The target is an IclR family transcriptional regulator C-terminal domain-containing protein from Pseudonocardiaceae.

Target sequence: MRAAEPVMHSLSADLEETSHLCVLRDREVLTLLSVSGHSFRVHEWEGRGVPADRTSAGRVLLFDATPDELYVRFPGHPALPALWTTIRAARDEGFARVAEEFEAGLSGVSAPVRDFRGRVVAALNISAPHARIGSRLAEAGTRTVTAADVVSAHLGWEPEPPPGRMT

Starting minibinder sequence: MSRKELLLEVIKDKFEEHYSELSGEDAEKLRKIYENLKEKLDDDPSEENIEEIAEEMLENIKENFPDVYADVRILIYLIL

Predicted structure:
């Protein structure tokens, strides 16, 4: 918590948007901590869930999944090949973005938090109204990756010259 | 959901991910460690001792369940 929380405070203050630290639970995203960028921080422990297949945080949390793991995790999913392609594209970019939540008026970016093994163990997410962040998703994504890398370093992650463009 | 409840759910899920990789005897040991953790956290309604109780659980799995220890230590670090 201490390593993630100060980093999340800085990120949220810098972007003036709420950040979330998220983990995967089966096929849903579970939020561990939220930090507001607007006023006194309210740490919220959210319950279950948003579907992992439809959110930027969920796509990041699935970066290491194989097609077989997606099949098992989302039985009967109508568009698994498309989901896998979307996840791979986000992994190649280094973060996930979702403007499709525009229908709910929200857009978001998420970046991977990795542990000493190099595995994605959490996602650091920024969610904000589309009107505020929609034209800045690439910049927000890059800043979120930088913050996530600081958290990852505290978990013992050492970035390698990555084959991250490999599939 | 309280911090205690969140911690319990996340640790339960992580232990369950490892059960298929463990012998029945080792899986039973791990299950008992979870039940002991839950009991101690339920007996701590003020949540003043969450960190001490979590550290005790980590020490109980560190030697005999090093892969579980690695995963759970990360989650505790992120939550607490």
């Amino acid at each position: 918590m201490r390593a993630a929380e100060p980093v999340m405070h800085s990120l949220s203050a810098d972007l003036e948007e709420t950040s979330h630290l998220c983990v995967l639970r089966d096929r849903e995203v579970l939020t561990l901590l939220s930090v507001s960028g607007h006023s006194f921080r309210v740490h919220e422990w959210e319950g279950r869930g948003v579907p992992a297949d439809r959110t930027s945080a969920g796509r990041v949390l699935l970066f290491d999944a194989t097609p077989d793991e997606l099949y098992v995790r989302f039985p009967g999913h109508p568009a698994l090949p498309a989901l896998w392609t979307t996840i791979r594209a986000a992994r190649d970019e280094g973060f996930a973005r979702v403007a499709e939540e525009f229908e709910a008026g929200l857009s978001g970016v998420s970046a991977p938090v990795r542990d000493f093994r190099g595995r994605v163990v959490a996602a650091l997410n920024i969610s904000a109204p589309h009107a505020r962040i929609g034209s800045r998703l690439a910049e927000a994504g890059t800043r979120t990756v930088t913050a996530a890398d600081v958290v990852s370093a505290h978990l013992g992650w050492e970035p390698e010259p990555p084959p991250g463009r490999m599939t | 959901m309280s911090r205690k409840e969140l911690l319990l759910e996340v640790i339960k899920d992580k232990f369950e991910e490892h059960y298929s990789e463990l012998s029945g005897e080792d899986a039973e040991k791990l299950r008992k460690i979870y039940e002991n953790l839950k009991e101690k956290l339920d007996d701590d309604p003020s949540e003043e001792n969450i960190e001490e109780i979590a550290e005790e659980m980590l020490e109980n799995i560190k030697e005999n369940f090093p892969d579980v220890y690695a995963d759970v230590r990360i989650l505790i670090y992120l939550i607490l």

All structures and effects on binding described here are computed by a model rather than measured.

Q: What do the binder mutations V10->R, D71->N and L75->V do? In the starting design, the first parent, V10 grazes target L30 and L32, D71 forms a salt bridge with target R117, and L75 brushes target V23.

A: Predicted binding is about the same, so the parent stays. R10 hydrogen-bonds to the backbone of target L24 and N71 to target R117, while binder D13 loses its salt bridge to target R25. Gains and losses may cancel.

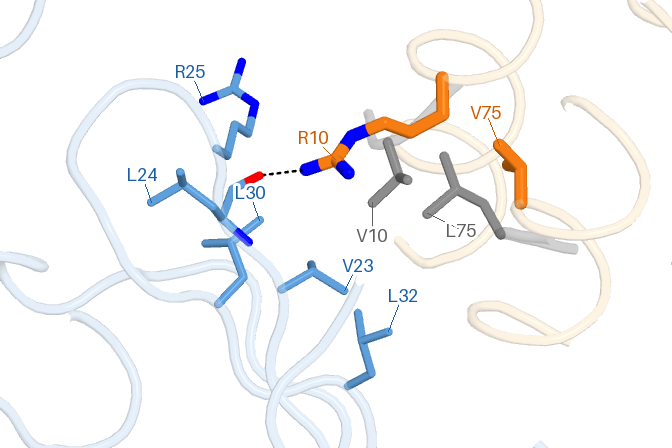
V10->R and L75->V, old side chains gray and new ones orange, with target V23, L24, L30 and L32 in blue. Only one of the repeated predictions is pictured each time, with dashes for its possible hydrogen bonds; the text follows the consensus of the predictions, so the two can differ.

Q: Binder M1 rests against target G47, and V10, in helix 1, makes only light contact. How does a candidate with M1->S and V10->L fare?

A: It is predicted to bind more tightly and becomes the parent. S1 has no lasting contact, but L10 lies against target R25. Leucine's longer reach may suit the arginine's hydrocarbon stem, though either mutation could be responsible.

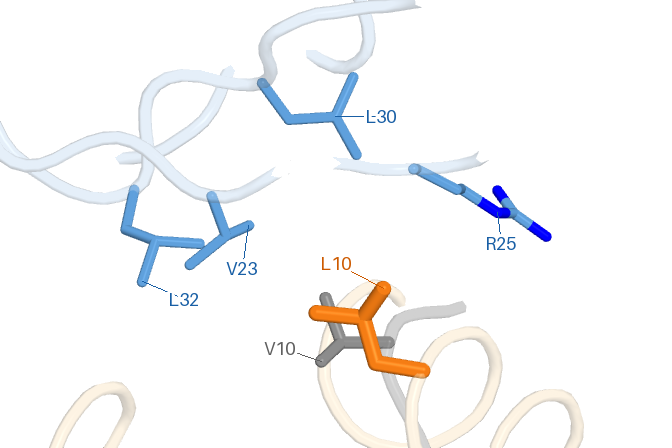
V10->L with target V23, R25, L30 and L32.

Q: What about S2->F and L10->I, where S2 hydrogen-bonds to the backbone of target W45 and L10 touches target R25?

A: Predicted affinity decreases sharply. F2 trades the hydrogen bond for packing against W45, and I10 only skims target L32. Isoleucine, branching nearer the backbone, may fit less well than leucine.

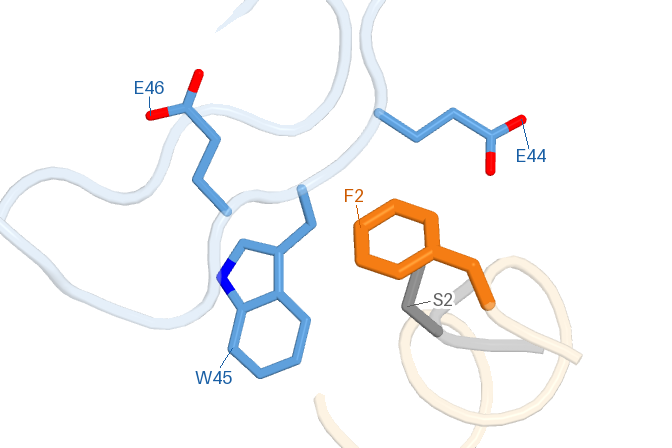
S2->F with target E44, W45 and E46.

Q: In helix 4, binder D71 pairs with target R117 and I79 leans on target L32. What follows from D71->Y and I79->V?

A: Predicted binding is much weaker. The binder shifts position, and Y71 finds no stable partner, although V79 contacts target R2, L32 and L33. Losing the polar link to R117 plausibly contributes.

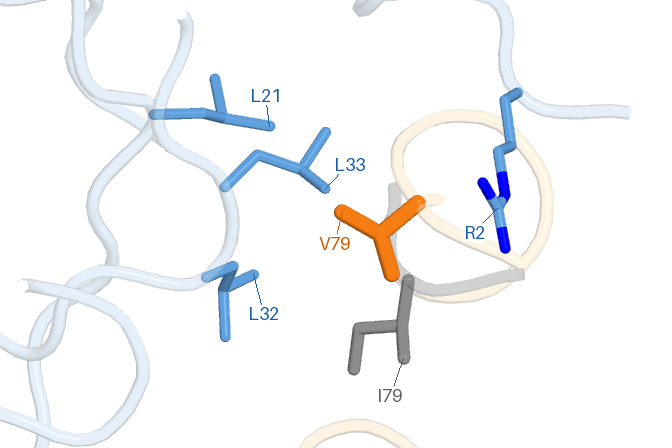
I79->V with target R2, L21, L32 and L33.

Q: How do L6->D and D13->Q affect helix 1, where L6 nestles against target L32 and W45 and D13 pairs with target R25?

A: The candidate is predicted to bind more weakly. D6 touches target L30 instead, while Q13 lies along R25 and hydrogen-bonds to the backbone of target L24 and D26. A short, charged aspartate probably suits leucine's hydrophobic patch poorly.

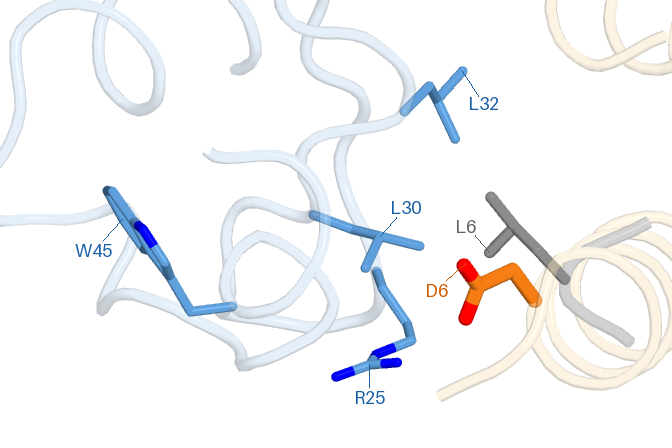
L6->D with target R25, L30, L32 and W45.

Q: Binder D13 pairs with target R25, A70 sits against target F116, and R73 grazes that ring. What happens with D13->G, A70->N and R73->K?

A: Predicted affinity is essentially unchanged, and the parent is kept. N70 still meets F116, K73 has no regular contact, and G13 hardly reaches R25. That salt bridge seems dispensable here, unless other changes compensate.

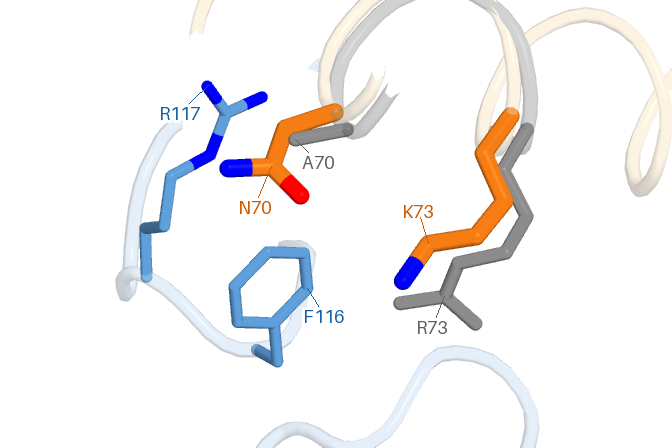
A70->N and R73->K with target F116 and R117.

Q: What comes of R3->E and L78->I, given that binder R3 lies near the like-charged target R2 and L78 contacts target L21?

A: Predicted binding is far weaker, despite a new salt bridge from E3 to R2. I78 contacts target V121 instead of L21, and binder Y77 loses its backbone hydrogen bond to target A3. Disturbing the end of helix 4 may outweigh the better charge match.

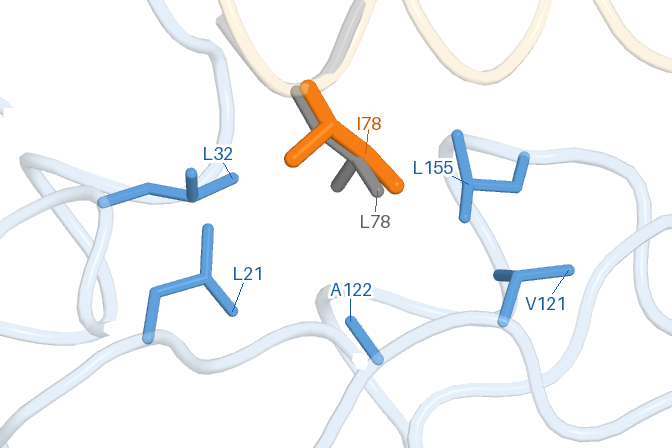
L78->I with target L21, V121 and L155.

Q: Binder E9 lies against target R25 in a salt bridge, while E17 and E63 have no consistent target contact. What do E9->M, E17->D and E63->D do?

A: Predicted affinity increases, and all three pass into the new parent. M9 spans target R25 and W45, and binder D71 gains a salt bridge to target R119. Methionine's flexible, nonpolar chain reaching the tryptophan is the likeliest cause, though it is not tested alone.

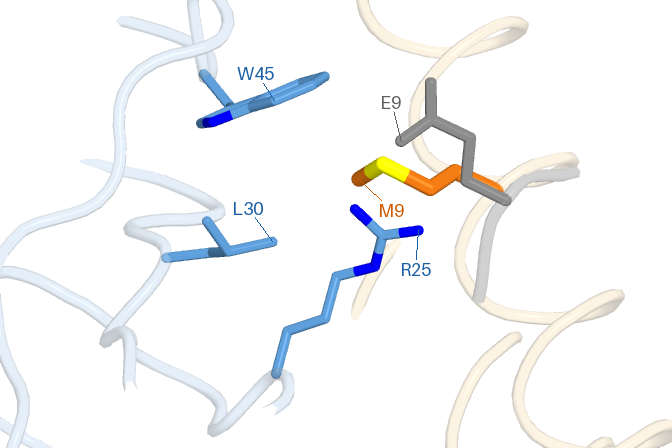
E9->M with target R25, L30 and W45.

Q: Binder I74 sits among target D115, F116, V121 and L155, and the terminal L80 makes backbone hydrogen bonds with target M1 and R2. How do I74->T and L80->F fare?

A: The candidate is predicted to bind more weakly. T74 keeps only V121, and F80 merely brushes M1 and R2. Smaller, polar threonine probably underfills this largely hydrophobic site, and the lost terminal bonds may add to the cost.

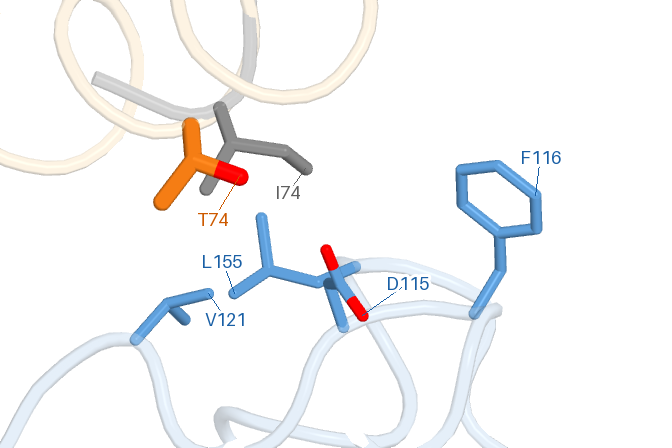
I74->T with target D115, F116, V121 and L155.

Q: What about L10->M, L78->E and L80->A? In this parent, L10 skims target V23, R25, L30 and L32, L78 touches target L21, and L80 bonds to the target's first two residues.

A: Predicted affinity decreases. M10 settles against V23 and R25, and E78 keeps L21 while hydrogen-bonding to target R2, A3 and A4, but A80 disengages. The new bonds may not repay that loss and the cost of placing a charge beside L21.

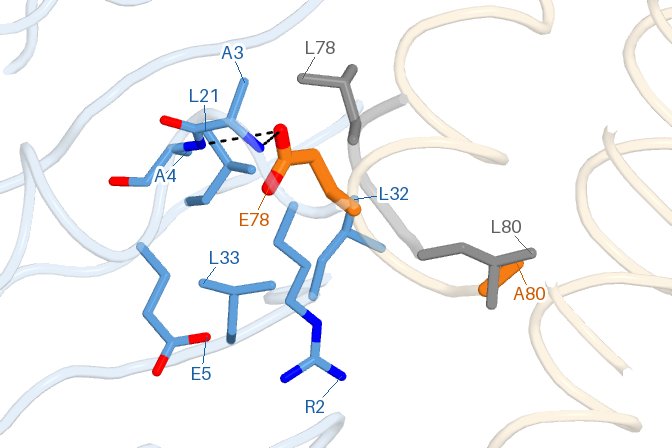
L78->E and L80->A with target R2, A3, A4 and L21.

Q: Binder S20 has no regular target partner, whereas L80 bonds to target M1 and R2. What is the effect of S20->K with L80->F?

A: Predicted binding is weaker. K20 also stays unengaged, and F80 keeps only the bond to R2. Binder Y77 loses its bond to target A3 and L78 its contact with target L21, suggesting that the bulky ring unsettles the binder's tail.

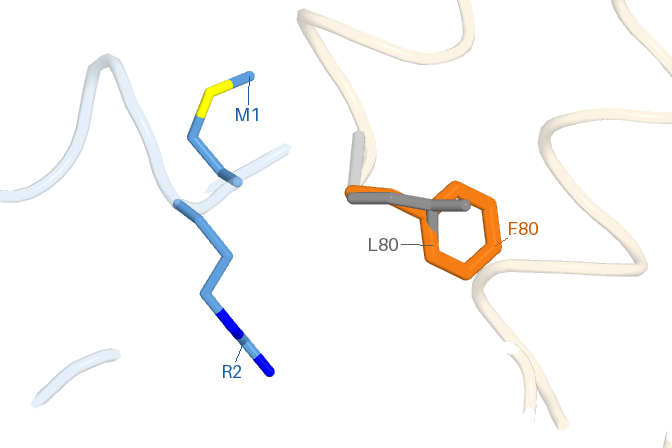
L80->F with target M1 and R2.

Q: How do S2->N, L10->I and D71->E fare, where S2 grazes target E44 and W45, L10 makes light contacts, and D71 bridges target R117 and R119?

A: The candidate is predicted to bind much more weakly. I10 meets target L30, but the binder shifts, E71 holds neither arginine, and binder L6 and M9 leave W45. Glutamate retains the charge, so side-chain length may matter at position 71, though the other mutations could share responsibility.

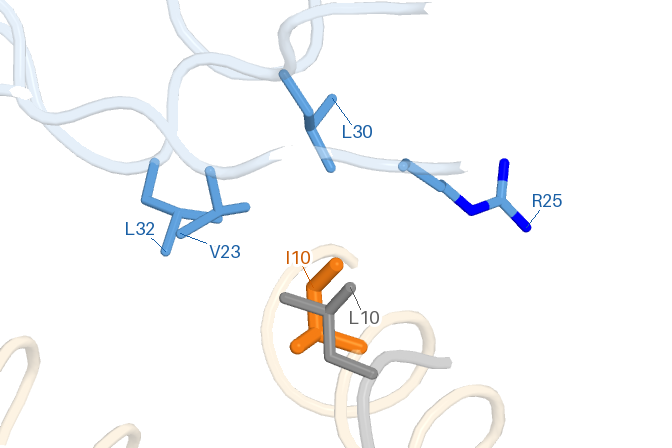
L10->I with target V23, R25, L30 and L32.

Q: The backbone of binder I79 hydrogen-bonds to target R2, and that of L80 to target M1 and R2. What do I79->V and L80->F change?

A: Predicted affinity decreases. V79 makes only glancing contacts, and F80 bonds to M1 alone. These side chains may help position the backbone for bonding to R2.

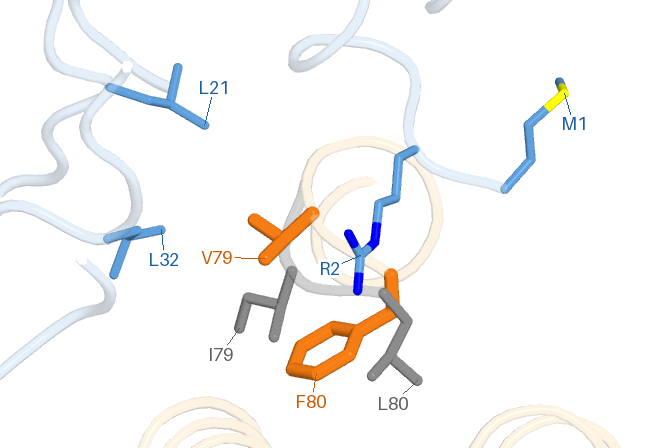
I79->V and L80->F with target M1, R2, L21 and L32.

Q: What happens with M9->Q and L78->F, when M9 spans target R25 and W45 and L78 rests on target L21?

A: Predicted binding weakens. F78 reaches target L21, L32, V121, A122 and L155, but Q9 loses W45 and binder I74 loses L155. The ring may crowd its neighbor, or its extra contacts may fail to offset the loss at position 9.

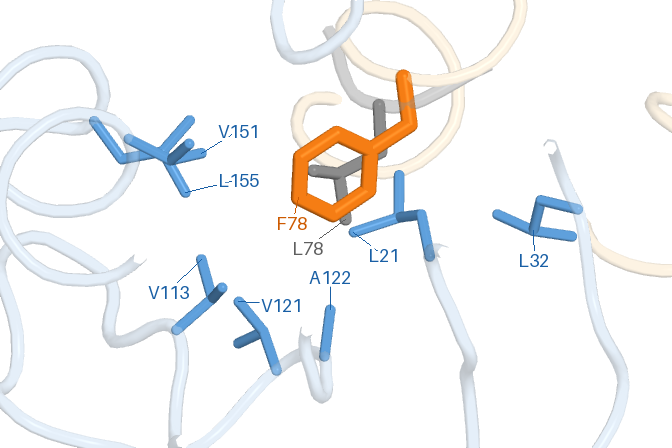
L78->F with target L21, L32, V121, A122 and L155.

Q: Binder M9 contacts target R25 and W45, D13 pairs with R25, and I79 bonds to target R2. What follows from M9->K, D13->Q and I79->V?

A: This candidate is predicted to bind more weakly. K9 touches only R25, Q13 loses contact, and V79 leans on target L32 without the R2 bond. Adding positive charge beside R25 while removing its acidic partner is probably unfavorable.

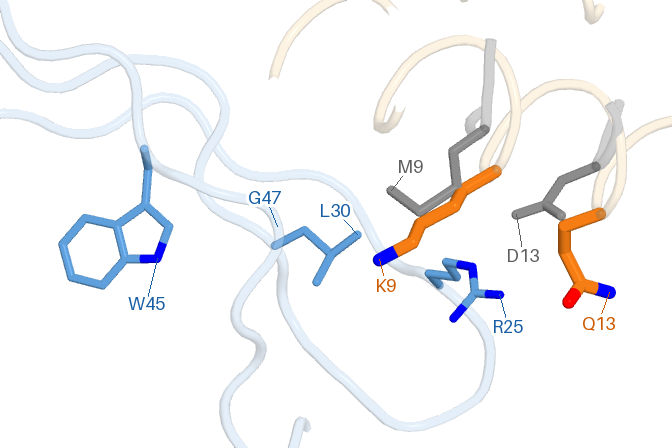
M9->K and D13->Q with target R25, L30 and W45.

Q: And M9->E, D13->G and E51->K? M9 and D13 both engage target R25, M9 also meets target W45, and E51, in helix 3, brushes target M1.

A: Predicted affinity decreases. E9 regains its salt bridge to R25 but misses W45, while G13 and K51 make no lasting contact. This fits the idea that nonpolar packing is worth more than charge pairing at position 9.

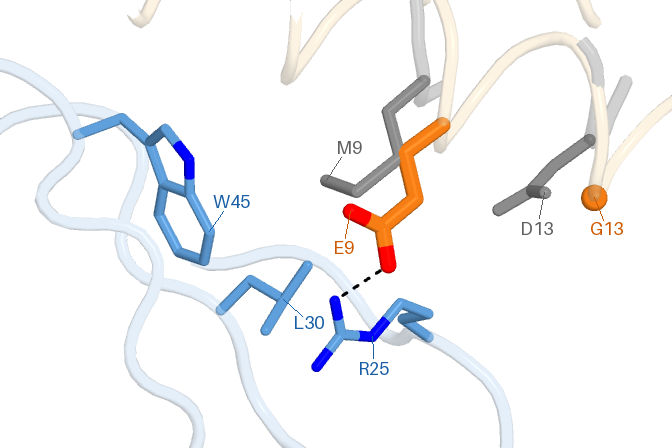
M9->E and D13->G with target R25, L30 and W45.

Q: What do M9->F, Y77->H and L80->M do? M9 spans target R25 and W45, Y77 lies against target L155 and bonds to target A3, and L80 bonds to target M1 and R2.

A: Predicted binding is far weaker. F9 keeps both partners and adds target L30, and the backbone bonds survive. However, H77 loses L155 and binder A70 leaves target F116. Smaller histidine may weaken helix 4's packing, or rigid phenylalanine may fit poorly; the contacts do not settle which.

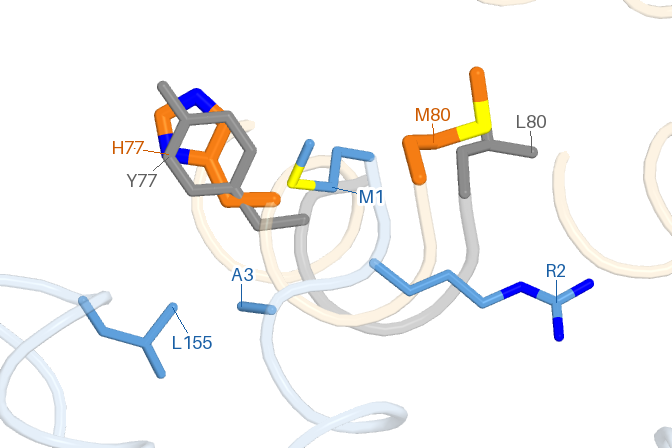
Y77->H and L80->M with target M1, R2, A3 and L155.

The best design overall carries M1->S, E9->M, V10->L, E17->D and E63->D. It is predicted to bind much more tightly than the start, with a confidently modelled interface.

Final sequence: SSRKELLLMLIKDKFEDHYSELSGEDAEKLRKIYENLKEKLDDDPSEENIEEIAEEMLENIKDNFPDVYADVRILIYLIL

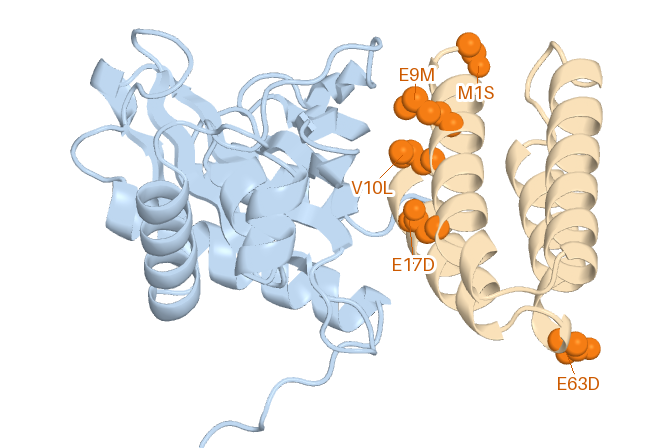
The final complex, with the target pale blue, the binder pale orange and side chains that differ from the start as orange spheres.

Q: What does this target want from a binder?

A: The predictions favor well-fitted nonpolar side chains on helices 1 and 4, although every candidate combines mutations, so individual preferences are inferred. On helix 1, they favor L6 against target L32 and W45, M9 across target R25 and W45, and leucine at position 10. On helix 4, they favor I74 among target F116, V121 and L155, Y77 against L155, and L78 against target L21. Short, acidic D71 pairs with target R117 and R119, while the backbone of binder Y77, I79 and L80 bonds to the target's first three residues. Binder positions 13, 70, 73 and 75 appear more forgiving.

The predictions argue against charged or polar replacements at binder positions 6, 9, 74 and 78, isoleucine at 10 or 78, glutamate or tyrosine at 71, histidine at 77, valine at 79, and phenylalanine at 80. An added salt bridge or larger ring is not enough to raise predicted affinity when existing packing and backbone bonds are lost alongside it.